Interviewer: A tyrosine near the end of the chain sits among histidines in this site on our target, 5-hydroxyisourate hydrolase.

The target's sequence is MSLSTHVLDTARGRPAPGLQVTCERRDGDGWQHLTTRETNDDGRIGDLLGREELTAGVHRLTFATGAWAAAHGRETFWPEVTVTFEIAAPDEHHHVPLLLSPFGYSTYRGS

The starting minibinder, 82 residues long, is RTREAIKELAGAEPIINVFLDNDEDQDTLIVAMTVRGRELPPVLVPLPKRYPRKLSDAALEAIADEYHDEVIAKVRAILANQ

Folding the sequences together gives this model.
């Protein structure tokens, strides 16, 4: 099982390719960096963490939305977006997408 | 069909974008709306079927039309909370 994400540019109805996503796990009072990856041409990262890397605990994804918007000539209110969530069952697949627009965003836990 | 119904419900020439989020075990239809310059919460419809990762705009519209009643019910709920 894996941790995956999908970034969609909802204002234009298109995926958001080339967007950096950093995954961290809470470690005491701080955060341990686990990986930084880019979304592919479909706006996806299918293996942000693989099965061997999934552990229980509080995690966060940081989406480099400001840099992405600048690189693609998009406006944004969001220099970055951070989504904090808990992995309770690391043997399950976890999907945490970002639906991104210039002045709003949404996320949900997929399957 | 579904796009036209959303336009009638929302008025004011809404911007409507339809896409699909393919996940490992679940596909989700997403309908994103901007009404009078306000980006509204998206409609999310979990689908019982799986779809290819790349679909034309026409194919995405066809999926929205197949799930018209659920999409419209959720659009009504979102608009009622505005």
């Amino acid at each position: 099982m894996s941790l995956s994400t999908h970034v969609l540019d909802t204002a234009r109805g298109r995926p958001a390719p080339g967007l950096q996503v950093t995954c961290e796990r809470r470690d005491g009072d701080g955060w341990q960096h686990l990986t930084t990856r880019e979304t592919n041409d479909d706006g996806r990262i299918g293996d942000l963490l693989g099965r061997e890397e999934l552990t229980a605990g509080v995690h966060r994804l940081t989406f480099a939305t400001g840099a992405w918007a600048a690189a693609h000539g998009r406006e944004t209110f969001w220099p970055e977006v951070t989504v904090t969530f808990e992995i309770a069952a690391p043997d399950e697949h976890h999907h945490v997408p970002l639906l991104l627009s210039p002045f709003g965003y949404s996320t949900y836990r997929g399957s | 069909r579904t796009r036209e119904a959303i336009k009638e419900l929302a008025g004011a020439e809404p911007i409507i974008n339809v896409f699909l989020d393919n996940d490992e075990d679940q596909d989700t239809l997403i309908v994103a709306m901007t009404v009078r310059g306000r980006e509204l919460p998206p409609v999310l419809v979990p689908l019982p079927k799986r779809y290819p990762r790349k679909l034309s705009d026409a194919a995405l519209e066809a999926i929205a039309d197949e799930y018209h009643d659920e999409v419209i019910a959720k659009v009504r709920a979102i608009l009622a909370n505005q």

How should we take your answers?

Designer: Every structure and outcome here is a computed prediction, untested by experiment.

Interviewer: Would the binder changes Asn22Asp and Lys54Met help or hurt the interaction?

Designer: Neither, really, in the prediction, so the starting design remains the running best. Both sit in loops. Asp22 forms a salt bridge with target Arg44, where asparagine hydrogen-bonded, but lies near the like charge of target Asp42. Met54 rests against Asp42 without lysine's salt bridge. Gains and losses may cancel.

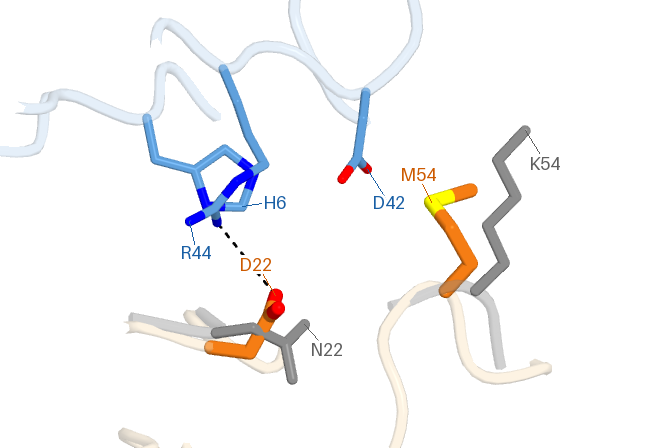
Asn22Asp and Lys54Met, with old side chains gray, new ones orange, and target His6, Asp42 and Arg44 blue. Throughout, dashed lines are the polar contacts of just the one model drawn; the text counts only contacts that most of the models share.

Interviewer: What's the binding outcome of Ile30Glu?

Designer: A predicted reduction, so isoleucine stays. From the binder's second strand it lies against target Leu99, whereas the glutamate design has no reliable placement. A charge probably suits that hydrophobic surface poorly.

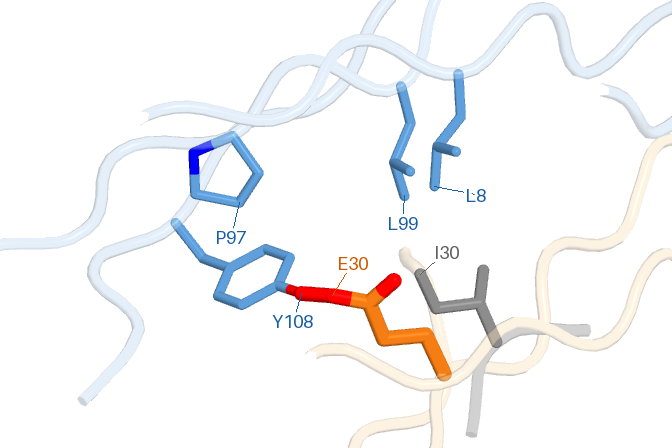
Ile30Glu with target Leu8, Pro97, Leu99 and Tyr108.

Interviewer: Do Thr2Val and Asp23Ser make this a weaker binder?

Designer: No, a stronger one by prediction, and both enter the running best. Position 2, in the binder's first helix, has no steady target contact either way. In the loop, Ser23 keeps aspartate's contact with target His95 and hydrogen bond to the Ser111 backbone, but loses the bond to His93. Binder Asp25 replaces Gln26 against target Ser111, and binder Thr28 meets target Tyr108. The loop may settle better, though neither change can be credited alone.

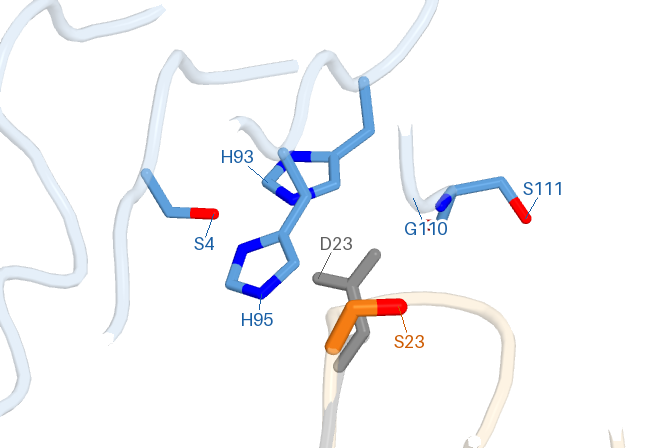
Asp23Ser with target Ser4, His93, His95 and Ser111.

Interviewer: Would Glu24Tyr help or hurt?

Designer: Neither, as modelled, and it isn't kept. This loop position touches target His93 with either side chain. Tyrosine also reaches target Met1, and binder Asp25 gains a hydrogen bond to target Ser111, apparently to little effect.

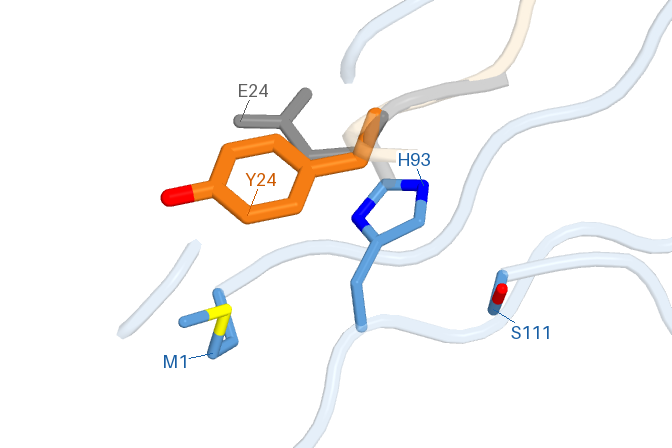
Glu24Tyr with target Met1, His93 and Ser111.

Interviewer: And what's the outcome of Glu24Leu?

Designer: No meaningful shift in predicted binding, so glutamate stays. Leucine still touches target His93 and adds a backbone hydrogen bond with Ser111. Acidic, aromatic and aliphatic side chains fare alike, suggesting a tolerant position.

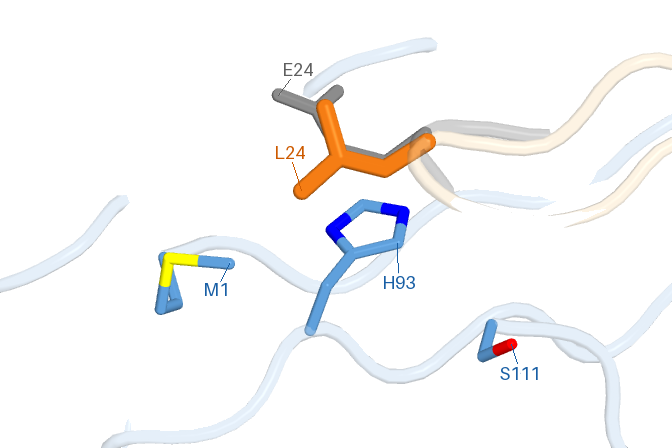
Glu24Leu with target Met1, His93 and Ser111.

Interviewer: Do Gln26Gly and Leu44Ile weaken binding?

Designer: No, computed binding is about unchanged, and neither is carried forward. Binder loop position 26 only grazes target Ser111 either way. On the third strand, Ile44 keeps leucine's contact with target Tyr108 and adds Leu99, with no evident benefit to the pair.

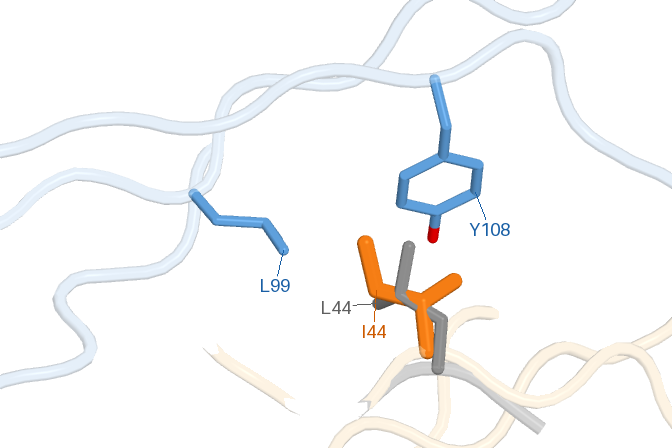
Leu44Ile with target Leu99 and Tyr108.

Interviewer: Would Ser23Asp with Asp25Asn help or hurt?

Designer: Neither, the predictions say, so the running best stands. Asp23 regains its hydrogen bond to target His93, while Asn25 keeps aspartate's contacts with target Ser111 and adds a bond to its backbone. Extra hydrogen bonds needn't pay, perhaps because polar groups must shed water to make them. It also leaves serine's own contribution uncertain.

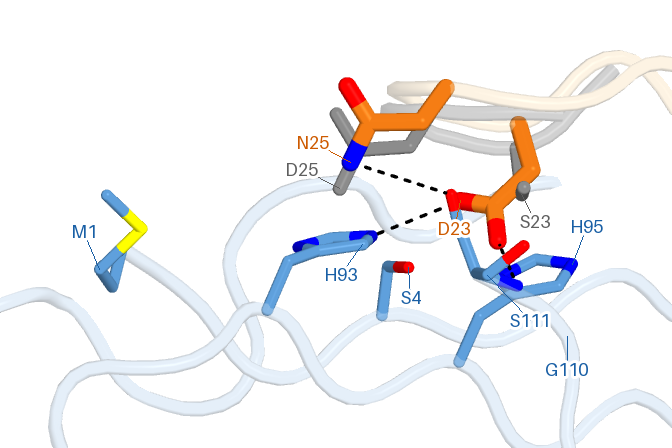
Ser23Asp and Asp25Asn with target Ser4, His93, His95 and Ser111.

Interviewer: What does Asn17His do to binding?

Designer: It brings a predicted improvement and joins the running best. On the binder's first strand, asparagine hydrogen-bonds to the backbone of target Thr10 and touches Gly13. Histidine bonds to the backbone of target Ala11 and lies against both Arg12 and Gly13. Its ring may cover this turn more fully.

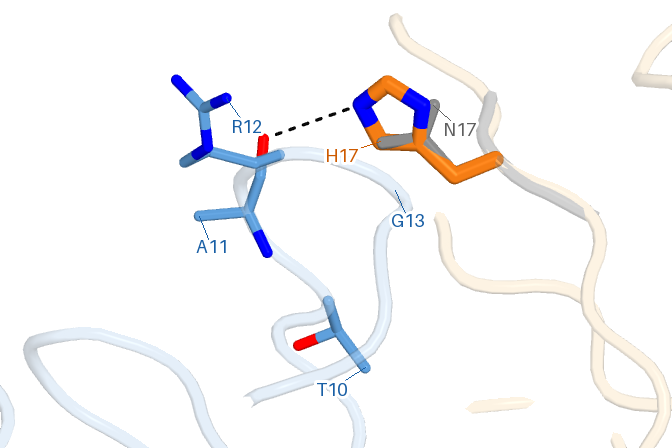
Asn17His with target Thr10, Ala11, Arg12 and Gly13.

Interviewer: Do Asn22Tyr and Ala32Asn make the binder weaker?

Designer: Yes, far weaker by prediction, and both are dropped. In the running best, Asn22 hydrogen-bonds to target Arg44, and Ala32, on the second strand, sits against target Thr10. The changed design finds no dependable bound arrangement. Either larger side chain might disrupt the fit, and their effects can't be separated.

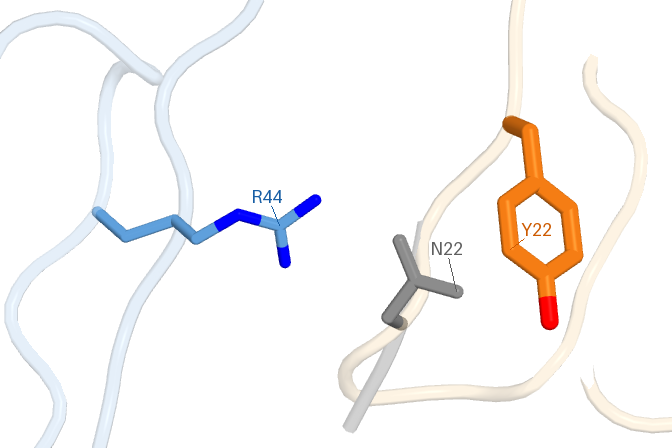
Asn22Tyr, laid onto the earlier design's pose, with target Arg44.

Interviewer: Would Asp21Ala help or hurt?

Designer: Hurt, and badly, in the prediction, so aspartate stays. From the binder's first strand it hydrogen-bonds to target His6, His95 and Tyr108. Alanine's methyl group can't make those bonds, and the binder's placement becomes uncertain. That polar network probably anchors the interface.

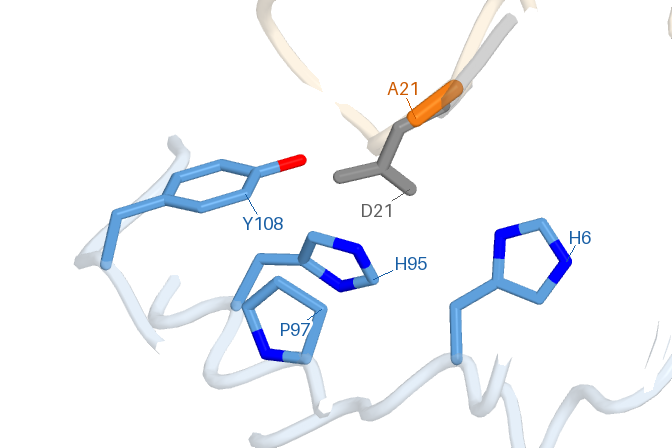
Asp21Ala with target His6, His95, Pro97 and Tyr108.

Interviewer: What's the binding outcome of Gln26Asp with Thr28Val?

Designer: A computed improvement, and both are carried forward. Binder position 26 still only brushes target Ser111, while Val28, on the second strand, meets target Tyr108 as threonine did. Binder Glu24 gains a backbone hydrogen bond with Ser111. Replacing a hydroxyl with a methyl may suit the aromatic ring, but the gain belongs to the pair.

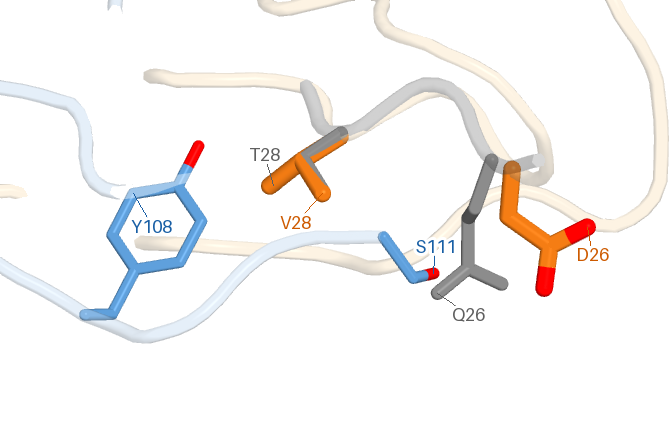
Thr28Val and Gln26Asp with target Tyr108 and Ser111.

Interviewer: Does Phe19Leu make this a weaker binder?

Designer: No, it's predicted to be stronger, and becomes the running best. On the first strand, both side chains contact target Leu8, Thr10, Gly13 and Arg14, so the contacts don't explain the gain. Leucine may simply fit the space more comfortably.

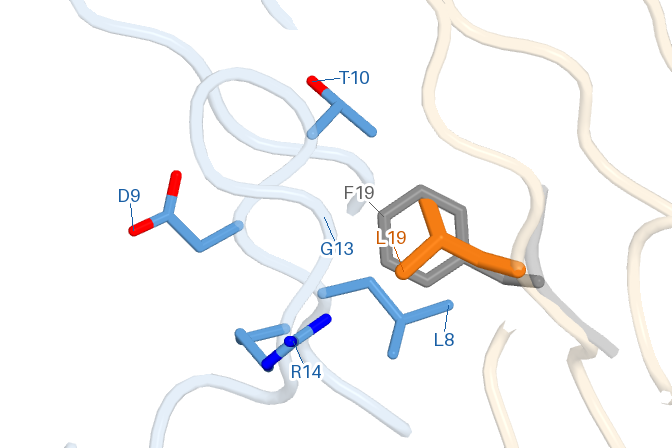
Phe19Leu with target Leu8, Thr10, Gly13 and Arg14.

Interviewer: Would Leu19Met with Arg53Glu help or hurt?

Designer: Neither, really, as computed, so the pair is set aside. Met19 keeps leucine's contacts except target Arg14. In a binder loop, Glu53 removes a positive charge beside target Arg44 but puts a negative one near target Asp42, possibly trading one repulsion for another.

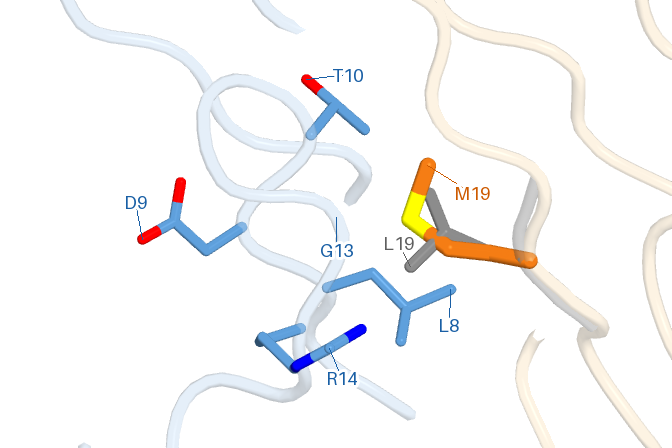
Leu19Met with target Leu8, Thr10, Gly13 and Arg14.

Interviewer: What comes of the reversions His17Asn and Asp26Gln?

Designer: No meaningful shift is predicted, and the running best keeps His17 and Asp26. Asn17 loses contact with target Arg12 but bonds to the backbone of Thr10 as well as Ala11. Gln26 lacks the hydrogen bond aspartate now makes to target Ser111. Binder Glu39 gains backbone partners in target Phe103 and Gly104, which may compensate. Histidine's advantage may therefore depend on its surroundings.

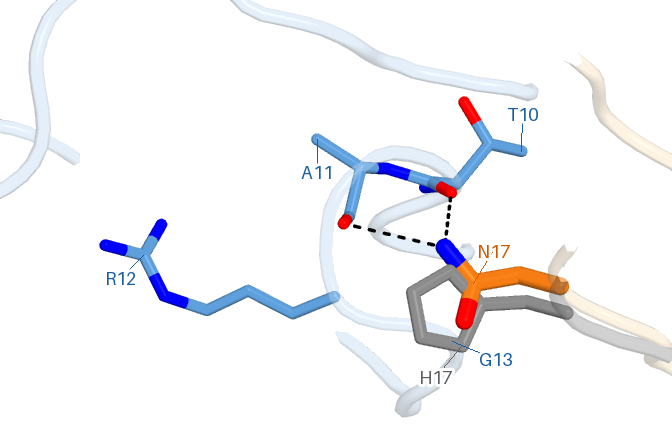
His17Asn with target Thr10, Ala11, Arg12 and Gly13.

Interviewer: Does Leu19Ala weaken binding?

Designer: Yes, modelled binding is much weaker, so leucine stays. Where leucine spans target Leu8, Thr10, Gly13 and Arg14, alanine hardly reaches Leu8. This patch seems to need a sizeable hydrophobic side chain, though not an aromatic one.

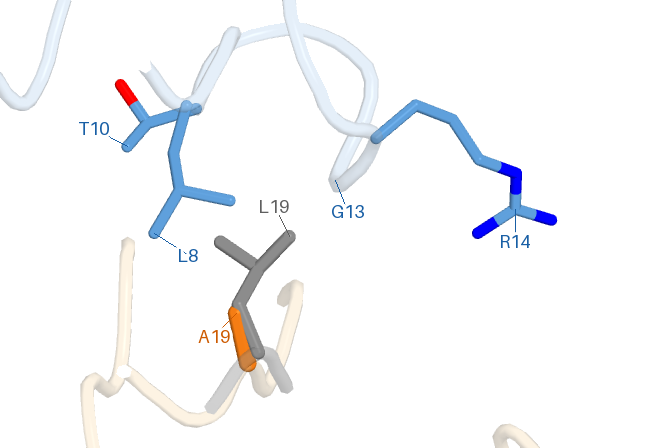
Leu19Ala with target Leu8, Thr10, Gly13 and Arg14.

Interviewer: Would Ala32Leu help or hurt?

Designer: Hurt, by a large predicted margin, so alanine stays. Leucine still touches target Thr10, but binder His17 loses its bond to target Ala11, and binder Leu19 loses target Arg14. Extra bulk probably pushes the neighbouring strand out of place, which would also fit the earlier design containing Ala32Asn.

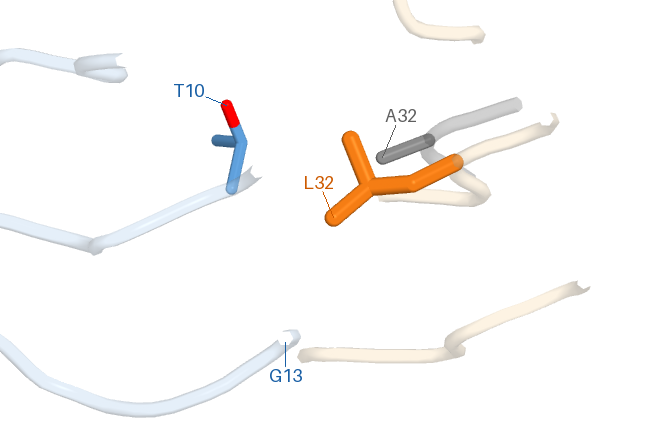
Ala32Leu with target Thr10 and Gly13.

Interviewer: What's the binding outcome of Ala58Glu?

Designer: An improvement in the prediction, and it's kept. Neither side chain, on the binder's second helix, touches the target steadily, so contacts offer no explanation. A longer-range charge effect is only a possibility.

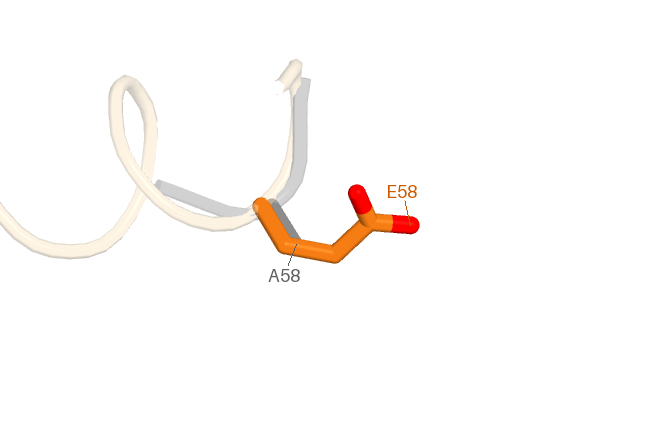
Ala58Glu, with no target residue close enough to be drawn.

Interviewer: Which design is best overall?

Designer: That one, with far better predicted binding than the start. It carries Thr2Val, Asn17His, Phe19Leu, Asp23Ser, Gln26Asp, Thr28Val and Ala58Glu.

Its sequence is RVREAIKELAGAEPIIHVLLDNSEDDDVLIVAMTVRGRELPPVLVPLPKRYPRKLSDEALEAIADEYHDEVIAKVRAILANQ

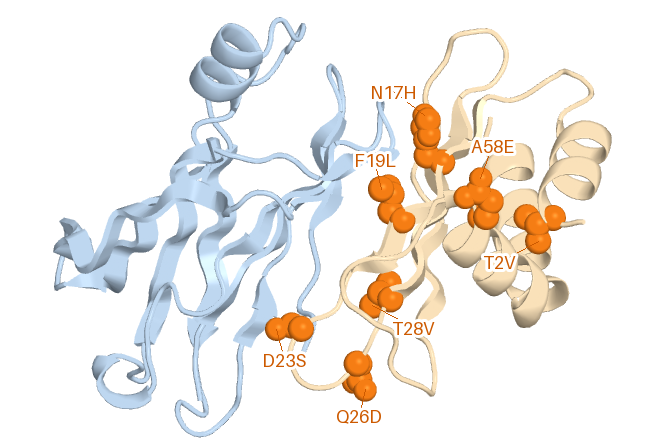
The whole final complex, target pale blue and binder pale orange, with side chains that differ from the start as orange spheres.

Interviewer: So what does this target want from a binder?

Designer: The predictions favor aspartate at binder position 21, bonding to target His6, His95 and Tyr108. Around the target's Thr10 turn, they favor a substantial aliphatic side chain such as leucine at binder position 19, a small alanine at 32, and a hydrogen-bonding residue at 17, with histidine ahead in the direct comparison. Over target Leu99 and Tyr108, they favor a hydrophobic face, supplied by binder Val28, Ile30, Pro42 and Leu44.

Polar contacts complete the modelled interface: binder Asn22 bonds to target Arg44, and binder Lys54 and Asp57 form salt bridges with target Asp42 and Arg14, respectively. Binder position 24 is tolerant, and acids placed near target Arg44 also encounter Asp42. Above all, the predictions favor avoiding alanine at binder positions 19 and 21, a negative charge at 30, and bulk at 32.